A tyrosine on a helix near the N terminus was the landmark of this site on a tail specific protease domain-containing protein from Mesobacillus boroniphilus. The binder was an antibody Fv. All structures here were computed, and each verdict on binding came from assessing those models rather than from experiment.

Target sequence: MAAVLRGYIGCKVIIGTECAGKAKKVNGRISFVGTDFVELVIHENNKVSQNHSKKKYRMIPFDTINWFEMDEGNNA

Starting design: VH: EVKLVESGEGLVKPGGSLKLSCAASGFTPGAILESWVRQTPEKRLDWVAYILIGAAQTYYADTVKGRFTISRDNARNTLYLQMSSLKSEDTAMYYCTRSLLRKMSIYIDVWGTGTTVTVSS VL: DIVMTQSQKFMSTSVGDRVSVTCKASQNVKKGLAWYQQKSGQSPKVVIYSASNRASGVPDRFTGSGSGTDFTLTISNVQSEDLAEYFCHQNYGNPFTFGGGTKLEIK

In silico complex, binder last:
Amino acid sequence: MAAVLRGYIGCKVIIGTECAGKAKKVNGRISFVGTDFVELVIHENNKVSQNHSKKKYRMIPFDTINWFEMDEGNNA
Amino acid sequence: EVKLVESGEGLVKPGGSLKLSCAASGFTPGAILESWVRQTPEKRLDWVAYILIGAAQTYYADTVKGRFTISRDNARNTLYLQMSSLKSEDTAMYYCTRSLLRKMSIYIDVWGTGTTVTVSS
Amino acid sequence: DIVMTQSQKFMSTSVGDRVSVTCKASQNVKKGLAWYQQKSGQSPKVVIYSASNRASGVPDRFTGSGSGTDFTLTISNVQSEDLAEYFCHQNYGNPFTFGGGTKLEIK
């Protein structure tokens, strides 16, 4: 799995996850792929605090990934 | 429903070239890669190559590296395999496949009907 | 390369029996294993993915079990239409590799 996801570094993706039995979608750009997780850059919706990063990151463990899609981008 | 249809079957001599095509009908949510898998006359299944859907990254089995090129026309939803320097060991039924990522695993969801490549003198 | 070994090339059984097809990986593939069924003259089709999940339309008499290196496809109450060759396949690491296949014969 890691090798396949590394081929998507820099790509916008949609990842389906499960949290507390609920299905979730995470949209972001893959920034790093570890041995058992993927890191996405998720831009915070329009609110940036002074002295904080303009980017938001999320680590998604492979064990929580239910499905994966390329985010074709502009016309969801 | 997604269907994969291969074309380009052929009988070629050793050292020859052949190009296989695979036209996909429909869209597969969660499709992550497409690949070529071949089945030898002894029924052994060998992975040949894969390409990431929507990305340019490709991977090849060592036995075909440098001789085969996988490519994809995303607009036409078509997968290709350019084969060159063909050997008798390349004789097989070639399947086009499409894989999903589900439940923390990647697996082949759809197999094509197959196309035959025969390499003999 | 991760070698997938199906130690039995042929298995003979009768309708109504329970049969188990085994697959061993040369290194840990976690749950990254699928089982494919191929009937004579047809393309393979997935029956089990992620070691234990049935594909759509697959009867519940097919069960997959195992993780890591040892995997089993069990067919309970074998039916005549289960006559096929069964392949395990790992998509955990490159290169992706198949087992040698196990041909199930129905008496």
């Amino acid at each position: 799995m890691a090798a396949v996801l590394r081929g998507y570094i820099g790509c916008k993706v949609i990842i389906g996850t499960e949290c507390a039995g609920k299905a979730k979608k995470v949209n972001g750009r893959i920034s790093f792929v570890g041995t058992d997780f993927v890191e996405l850059v998720i831009h915070e919706n329009n609110k940036v605090s002074q002295n904080h990063s303009k980017k938001k990151y999320r680590m998604i463990p492979f064990d929580t990934i239910n499905w994966f899609e390329m985010d074709e981008g502009n016309n969801a | 429903e997604v269907k994969l249809v291969e074309s380009g079957e052929g009988l070629v001599k050793p050292g020859g070239s052949l190009k296989l095509s695979c036209a996909a009908s429909g869209f597969t949510p969660g499709a992550i890669l497409e690949s070529w898998v071949r089945q030898t006359p002894e029924k052994r299944l060998d992975w040949v190559a894969y390409i990431l859907i929507g990305a340019a990254q490709t991977y090849y089995a060592d036995t075909v590296k440098g001789r085969f090129t996988i490519s994809r026309d995303n607009a036409r939803n078509t997968l290709y395999l350019q084969m060159s320097s063909l050997k008798s060991e390349d004789t097989a039924m070639y399947y086009c496949t499409r894989s999903l990522l589900r439940k923390m695993s990647i697996y082949i969801d759809v197999w094509g009907t197959g196309t035959t490549v025969t390499v003999s003198s | 390369d991760i070698v997938m070994t199906q130690s039995q090339k042929f298995m003979s059984t009768s309708v109504g029996d329970r049969v188990s097809v085994t697959c061993k990986a040369s290194q840990n593939v976690k749950k990254g294993l699928a089982w494919y069924q191929q009937k004579s003259g047809q393309s393979p089709k997935v029956v089990i993915y992620s070691a234990s999940n049935r594909a759509s339309g697959v009867p519940d008499r097919f069960t997959g079990s195992g993780s890591g290196t040892d995997f089993t496809l069990t067919i309970s109450n074998v039916q005549s239409e289960d006559l096929a060759e069964y392949f395990c396949h790992q998509n955990y690491g490159n290169p992706f590799t198949f087992g040698g296949g196990t041909k199930l014969e129905i008496k």

Numbering runs sequentially along each chain, not by an antibody scheme. Binder residues are marked heavy-chain or light-chain, and all others are the target's. At the start, the heavy-chain loops surrounded helix residues Val4, Gly7 and Tyr8, with CDR-H3 also reaching from Phe62 to Phe68. The light chain met Met1.

## Trial 1: CDR-H2 and CDR-H3

For the variant with heavy-chain p.Ile53Leu and p.Lys103Glu, we'd expect binding on par with the starting design's. Heavy-chain Leu53 kept isoleucine's backbone hydrogen bond to Tyr8, and heavy-chain Glu103 kept lysine's backbone-to-backbone bond with Asn66. Both positions worked through the main chain, which probably explains why even a charge reversal was tolerated. The starting design remained the running best.

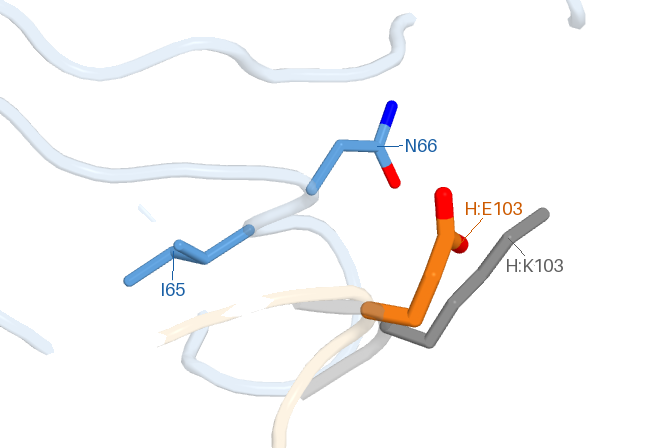
Heavy-chain p.Lys103Glu near target Ile65 and Asn66, with the old side chain gray, the new one orange and target residues blue. Each close-up shows one of several predicted models, with close polar atoms joined by dashes; the discussion ignores those that don't recur across predictions.

## Trial 2: CDR-L3

The takeaway for light-chain p.Tyr92Ser was that predicted binding held steady. The tyrosine had shared a main-chain hydrogen bond with Met1, whereas serine only grazed that residue. Neither the ring nor the bond seemed essential, and the running best was unchanged.

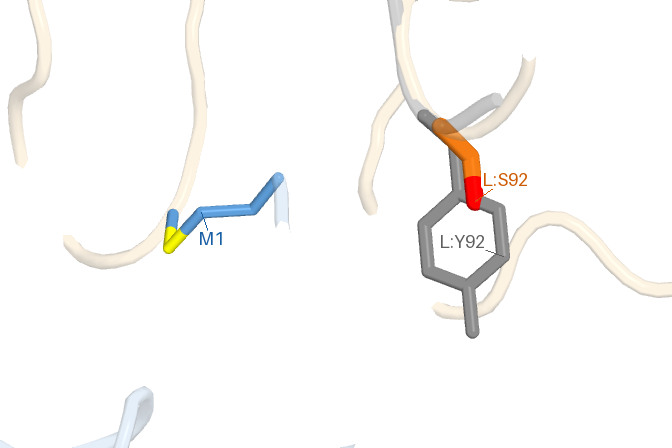
Light-chain p.Tyr92Ser beside target Met1.

## Trial 3: CDR-H1

Think of heavy-chain p.Ile32Arg as a downgrade to modelled binding. The isoleucine had nestled against Val4, Tyr8 and Phe68, with a backbone hydrogen bond to Tyr8. With arginine, the complex could not be modelled reliably. A long, charged side chain was probably a poor fit for this hydrophobic patch between helix and strand, and isoleucine stayed.

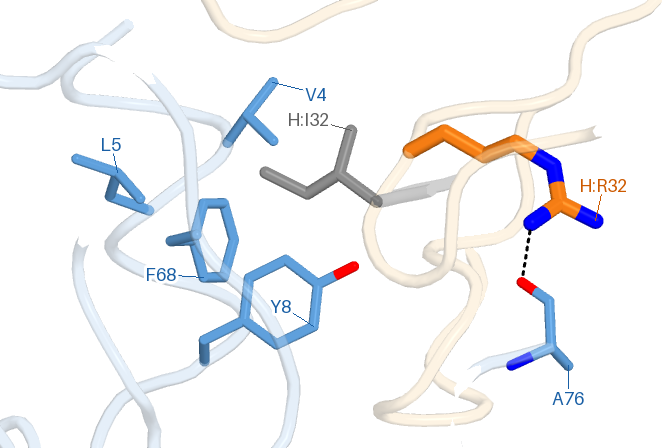
Heavy-chain p.Ile32Arg with target Val4, Leu5, Tyr8 and Phe68.

## Trial 4: CDR-H2

Heavy-chain p.Tyr50Ile with p.Gly54Trp gave essentially unaltered computed binding. Heavy-chain Tyr50 had rested on Val4, and isoleucine made no consistent target contact. At heavy-chain position 54, where glycine had just brushed Met70, tryptophan lay against Tyr8, Met70 and Asn75 and made a backbone hydrogen bond to Tyr8. Gain and loss may have cancelled, or neither mattered much. The pair was not kept.

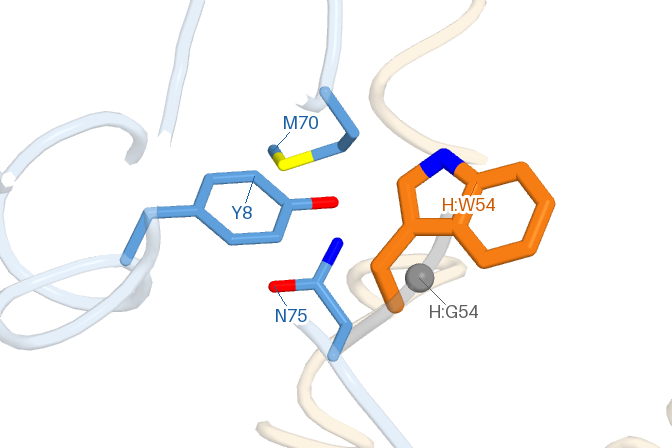
Heavy-chain p.Gly54Trp with target Tyr8, Met70 and Asn75.

## Trial 5: CDR-H1 and CDR-L3

With heavy-chain p.Gly30Ala plus light-chain p.Asn91Ser and p.Asn94Asp, we'd expect stronger binding than the running best's. Heavy-chain Ala30 packed against Glu69, where glycine had only skimmed Phe68 and Glu69. Light-chain Ser91 formed a main-chain hydrogen bond with Met1, and light-chain Asp94 settled against Ala3, both replacing glancing contacts. Heavy-chain Leu52 also reached Val4.

The edges of the interface seemed to fit more snugly, though no single substitution could be credited. All three were carried forward.

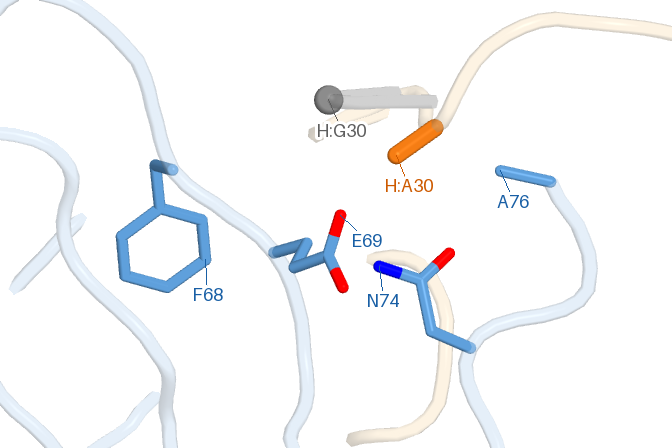
Heavy-chain p.Gly30Ala near target Phe68, Glu69, Asn74 and Ala76.

## Trial 6: CDR-H2 and CDR-H3

For heavy-chain p.Gly54Lys and p.Met104Ser, the upshot was that predicted binding improved greatly. Heavy-chain Lys54 found no stable partner, losing glycine's faint touch on Met70. Heavy-chain Met104 had leaned on Met1, Phe62 and Asp63. Serine instead hydrogen-bonded to the backbone of Phe62, Asp63 and Ile65, while still packing on Asp63 and keeping the main-chain bond with Ile65.

Elsewhere, heavy-chain Pro29 gained packing on Glu69 and a main-chain bond with Met70, and heavy-chain Leu101 gained a main-chain bond with Phe68. Light-chain Asp94 eased off Ala3. A small hydroxyl satisfying exposed backbone was an attractive explanation, but this trial could not separate the two substitutions. Both entered the running best.

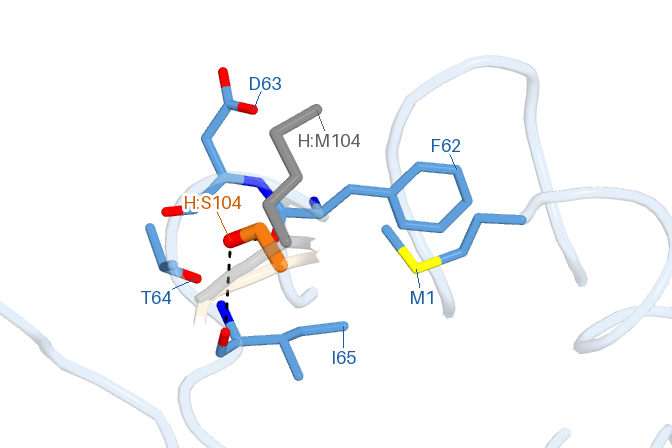
Heavy-chain p.Met104Ser with target Met1, Phe62, Asp63, Thr64 and Ile65.

## Trial 7: CDR-H2 and CDR-H3

Heavy-chain p.Leu52Pro, p.Leu101Val and p.Ile106Tyr together amounted to a severe downgrade in modelled binding. Heavy-chain Leu52 had covered Val4, Gly7 and Tyr8. Heavy-chain Leu101 had contacted Met1, Ile65 and Phe68, and heavy-chain Ile106 had sat on Met1 and Val4. No trustworthy arrangement emerged for the variant. Proline could have distorted its loop, valine fallen short or tyrosine crowded the helix, but the blame could not be divided. All three were discarded.

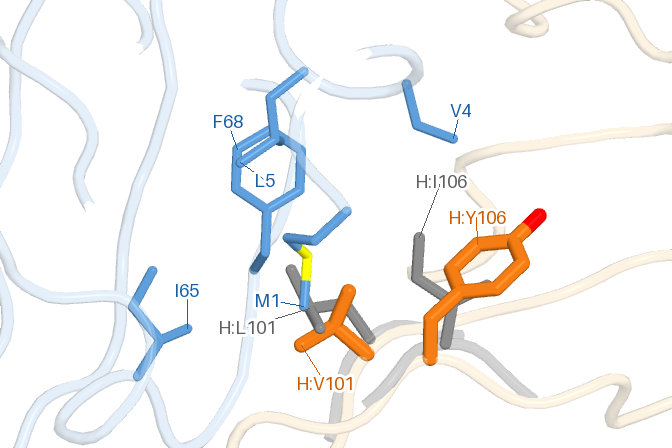
Heavy-chain p.Leu101Val and p.Ile106Tyr with target Met1, Val4, Leu5, Ile65 and Phe68.

## Trial 8: CDR-H1

Computed binding for heavy-chain p.Pro29Ser was about the same as the running best's. Serine preserved the main-chain bond with Met70 and traded proline's contact with Glu69 for one with Glu72. Backbone placement apparently mattered more here than the ring. Proline was retained.

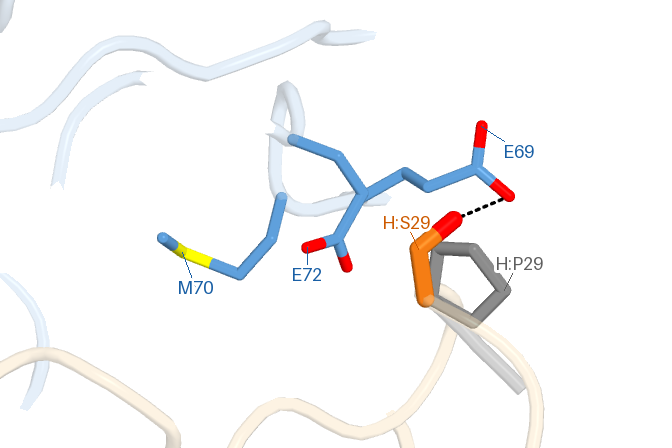
Heavy-chain p.Pro29Ser beside target Glu69, Met70 and Glu72.

## Trial 9: CDR-H3

For the heavy-chain p.Ile106Lys variant, we'd expect far weaker binding than the running best's. The isoleucine had fitted against Met1 and Val4, and lysine left the Fv without a dependable placement. This nonpolar surface presumably favored a compact aliphatic side chain over a charged one, a reading also consistent with trial 7, where tyrosine occupied the position. Isoleucine stayed.

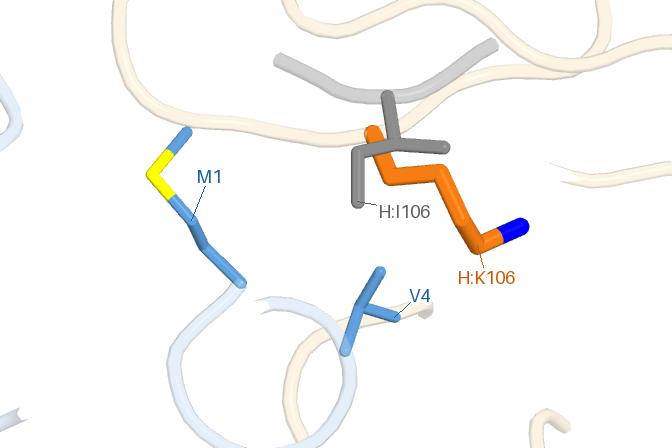
Heavy-chain p.Ile106Lys facing target Met1 and Val4.

## Trial 10: CDR-H1

The verdict on heavy-chain p.Ala31Thr was that predicted binding improved. Alanine had made no lasting contact, and threonine only brushed Tyr8, so the contacts did not explain the gain. An effect on loop shape was possible. This variant became the running best.

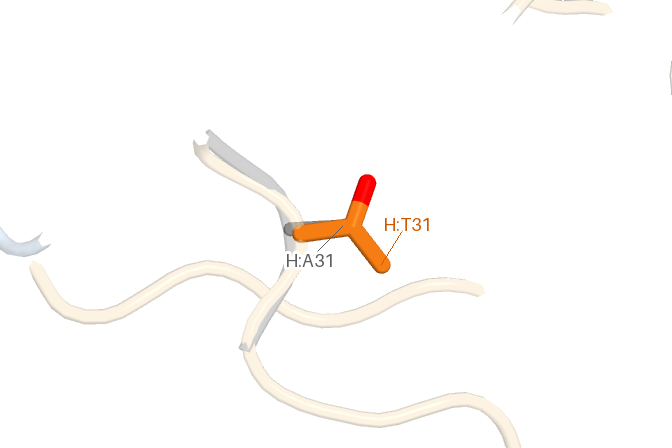
Heavy-chain p.Ala31Thr, with no target residue close enough to be drawn.

## Trial 11: CDR-H3

Think of heavy-chain p.Ser104Met as a major downgrade to modelled binding. Methionine returned to Met1, Phe62 and Asp63, but serine's hydrogen bonds to the backbone of Phe62, Asp63 and Ile65 disappeared. New main-chain bonds, from heavy-chain Lys103 to Ile65 and from light-chain Ser91 to Met1, did not compensate.

Because heavy-chain Lys54 remained, this reversal isolated the value of serine and suggested that it had driven much of the gain in trial 6. The serine was kept.

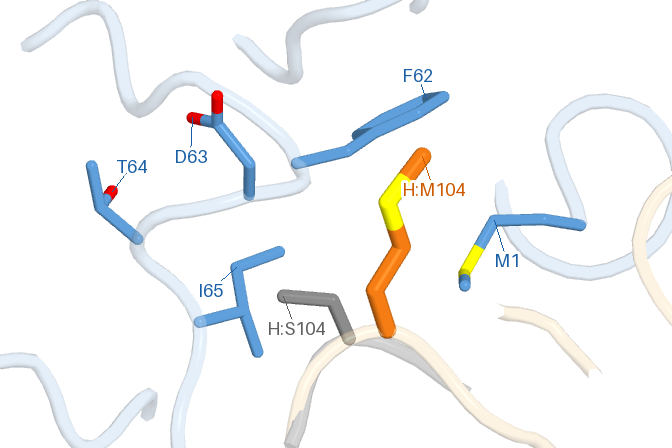
Heavy-chain p.Ser104Met with target Met1, Phe62, Asp63, Thr64 and Ile65.

## Trial 12: CDR-H1 and CDR-H2

Heavy-chain p.Ala30Asn with p.Ile53Pro left computed binding effectively unaltered. Heavy-chain position 30 by now only skimmed Phe68 and Glu69, whether alanine or asparagine. Heavy-chain Pro53, which has no amide hydrogen, lost isoleucine's backbone bond to Tyr8 and kept only a slight touch. Heavy-chain Arg102 came away from Trp67, while light-chain Ser91 bonded to the Met1 main chain. The lost contacts appeared dispensable or offset, and the running best stood.

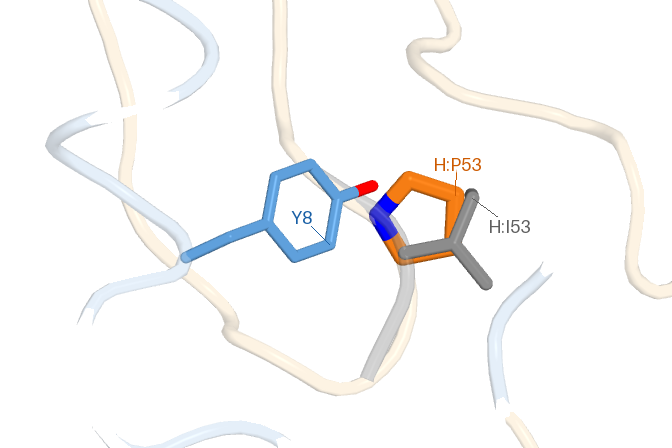
Heavy-chain p.Ile53Pro next to target Tyr8.

## Trial 13: CDR-H3 and CDR-L3

With heavy-chain p.Ser104Ile plus light-chain p.Tyr92Asn and p.Asp94Leu, we'd expect much weaker binding than the running best's. Heavy-chain Ile104 packed on Phe62 and Asp63 and kept the main-chain bond with Ile65, but lacked serine's hydroxyl bonds. Light-chain Asn92 lost the main-chain bond with Met1, while light-chain Leu94 pressed closer to Ala3 than aspartate had. Heavy-chain Leu52 also left Val4, heavy-chain Leu101 left Ile65, and heavy-chain Tyr59 lost a hydrogen bond to the Ala3 backbone.

Given trials 2 and 11, the missing hydroxyl was the likeliest cause, though it was not isolated here. None of these substitutions was adopted.

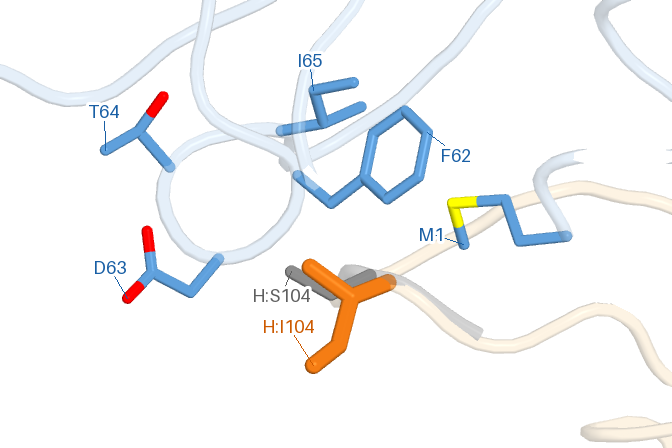
Heavy-chain p.Ser104Ile with target Met1, Phe62, Asp63, Thr64 and Ile65.

## Trial 14: CDR-H1 and CDR-H2

The message from heavy-chain p.Thr31Ser and p.Leu52Ile was that predicted binding held steady. Heavy-chain Ser31 grazed Tyr8, as threonine had, and also Met70. Heavy-chain Ile52 covered Val4, Gly7 and Tyr8 just as leucine did. Heavy-chain Phe27 gained contact with Met70, while Tyr8 lost its bond to the heavy-chain Ile53 backbone and its packing with heavy-chain Ala55. Both substitutions preserved side-chain character, which probably made them tolerable. Neither was carried forward.

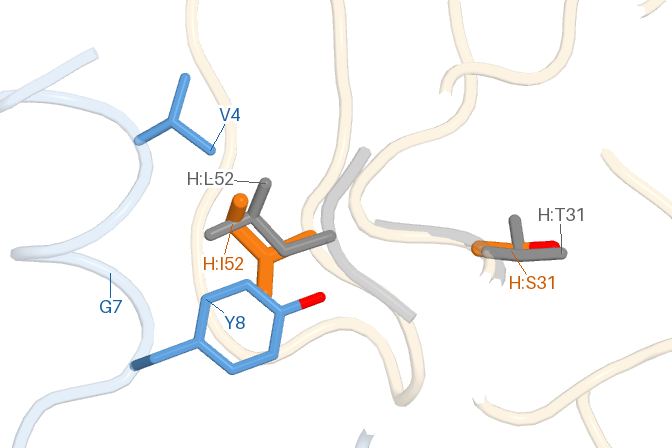
Heavy-chain p.Leu52Ile and p.Thr31Ser with target Val4, Gly7 and Tyr8.

## Trial 15: CDR-H3

Heavy-chain p.Arg102Tyr came out as a downgrade to modelled binding. Both side chains packed against Trp67. Light-chain Ser91 gained its main-chain bond with Met1, and heavy-chain Tyr59 lost its bond to Ala3. Arginine can form a cation–π interaction with tryptophan, but losing this packing had carried no evident net cost in trial 12, so the contacts left the decline largely unexplained. Arginine was retained.

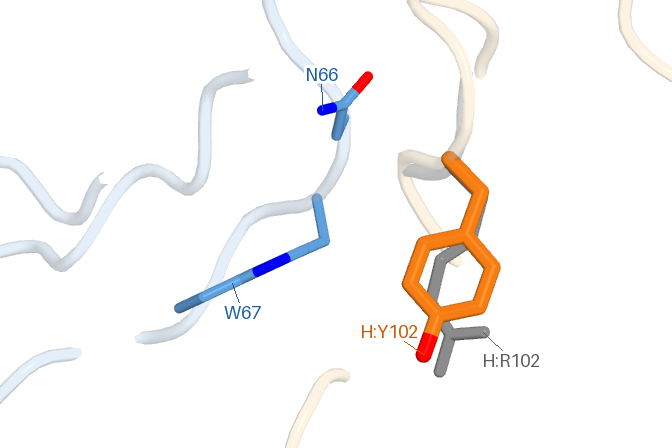
Heavy-chain p.Arg102Tyr beside target Asn66 and Trp67.

## The resulting design

The overall best was the trial 10 design, carrying heavy-chain p.Gly30Ala, p.Ala31Thr, p.Gly54Lys and p.Met104Ser with light-chain p.Asn91Ser and p.Asn94Asp. It was predicted to bind far better than the start, with a confidently modelled interface.

Final design: VH: EVKLVESGEGLVKPGGSLKLSCAASGFTPATILESWVRQTPEKRLDWVAYILIKAAQTYYADTVKGRFTISRDNARNTLYLQMSSLKSEDTAMYYCTRSLLRKSSIYIDVWGTGTTVTVSS VL: DIVMTQSQKFMSTSVGDRVSVTCKASQNVKKGLAWYQQKSGQSPKVVIYSASNRASGVPDRFTGSGSGTDFTLTISNVQSEDLAEYFCHQSYGDPFTFGGGTKLEIK

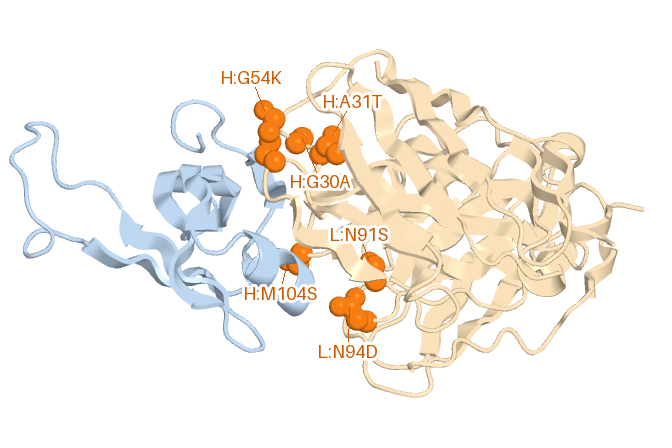
The whole final complex, with the target pale blue, the binder pale orange and side chains that differ from the start as orange spheres.

## What this target wants

The predictions favored aliphatic side chains over the hydrophobic surface formed by Met1, Val4, Tyr8 and Phe68. Isoleucine at heavy-chain positions 32 and 106 had the clearest support, alongside leucine or isoleucine at 52 and leucine at 101, which was never changed alone. Against the backbone from Phe62 to Ile65, they strongly favored a small hydrogen-bonding side chain, heavy-chain Ser104. For less clear reasons, they also preferred threonine or serine at heavy-chain position 31, and arginine over tyrosine at 102.

Heavy-chain positions 29, 53 and 103 and light-chain position 92, which relied largely on main-chain contacts, appeared tolerant of change. The models argued against long, positively charged side chains at heavy-chain positions 32 and 106, and against replacing the hydroxyl at heavy-chain position 104 with hydrophobic bulk.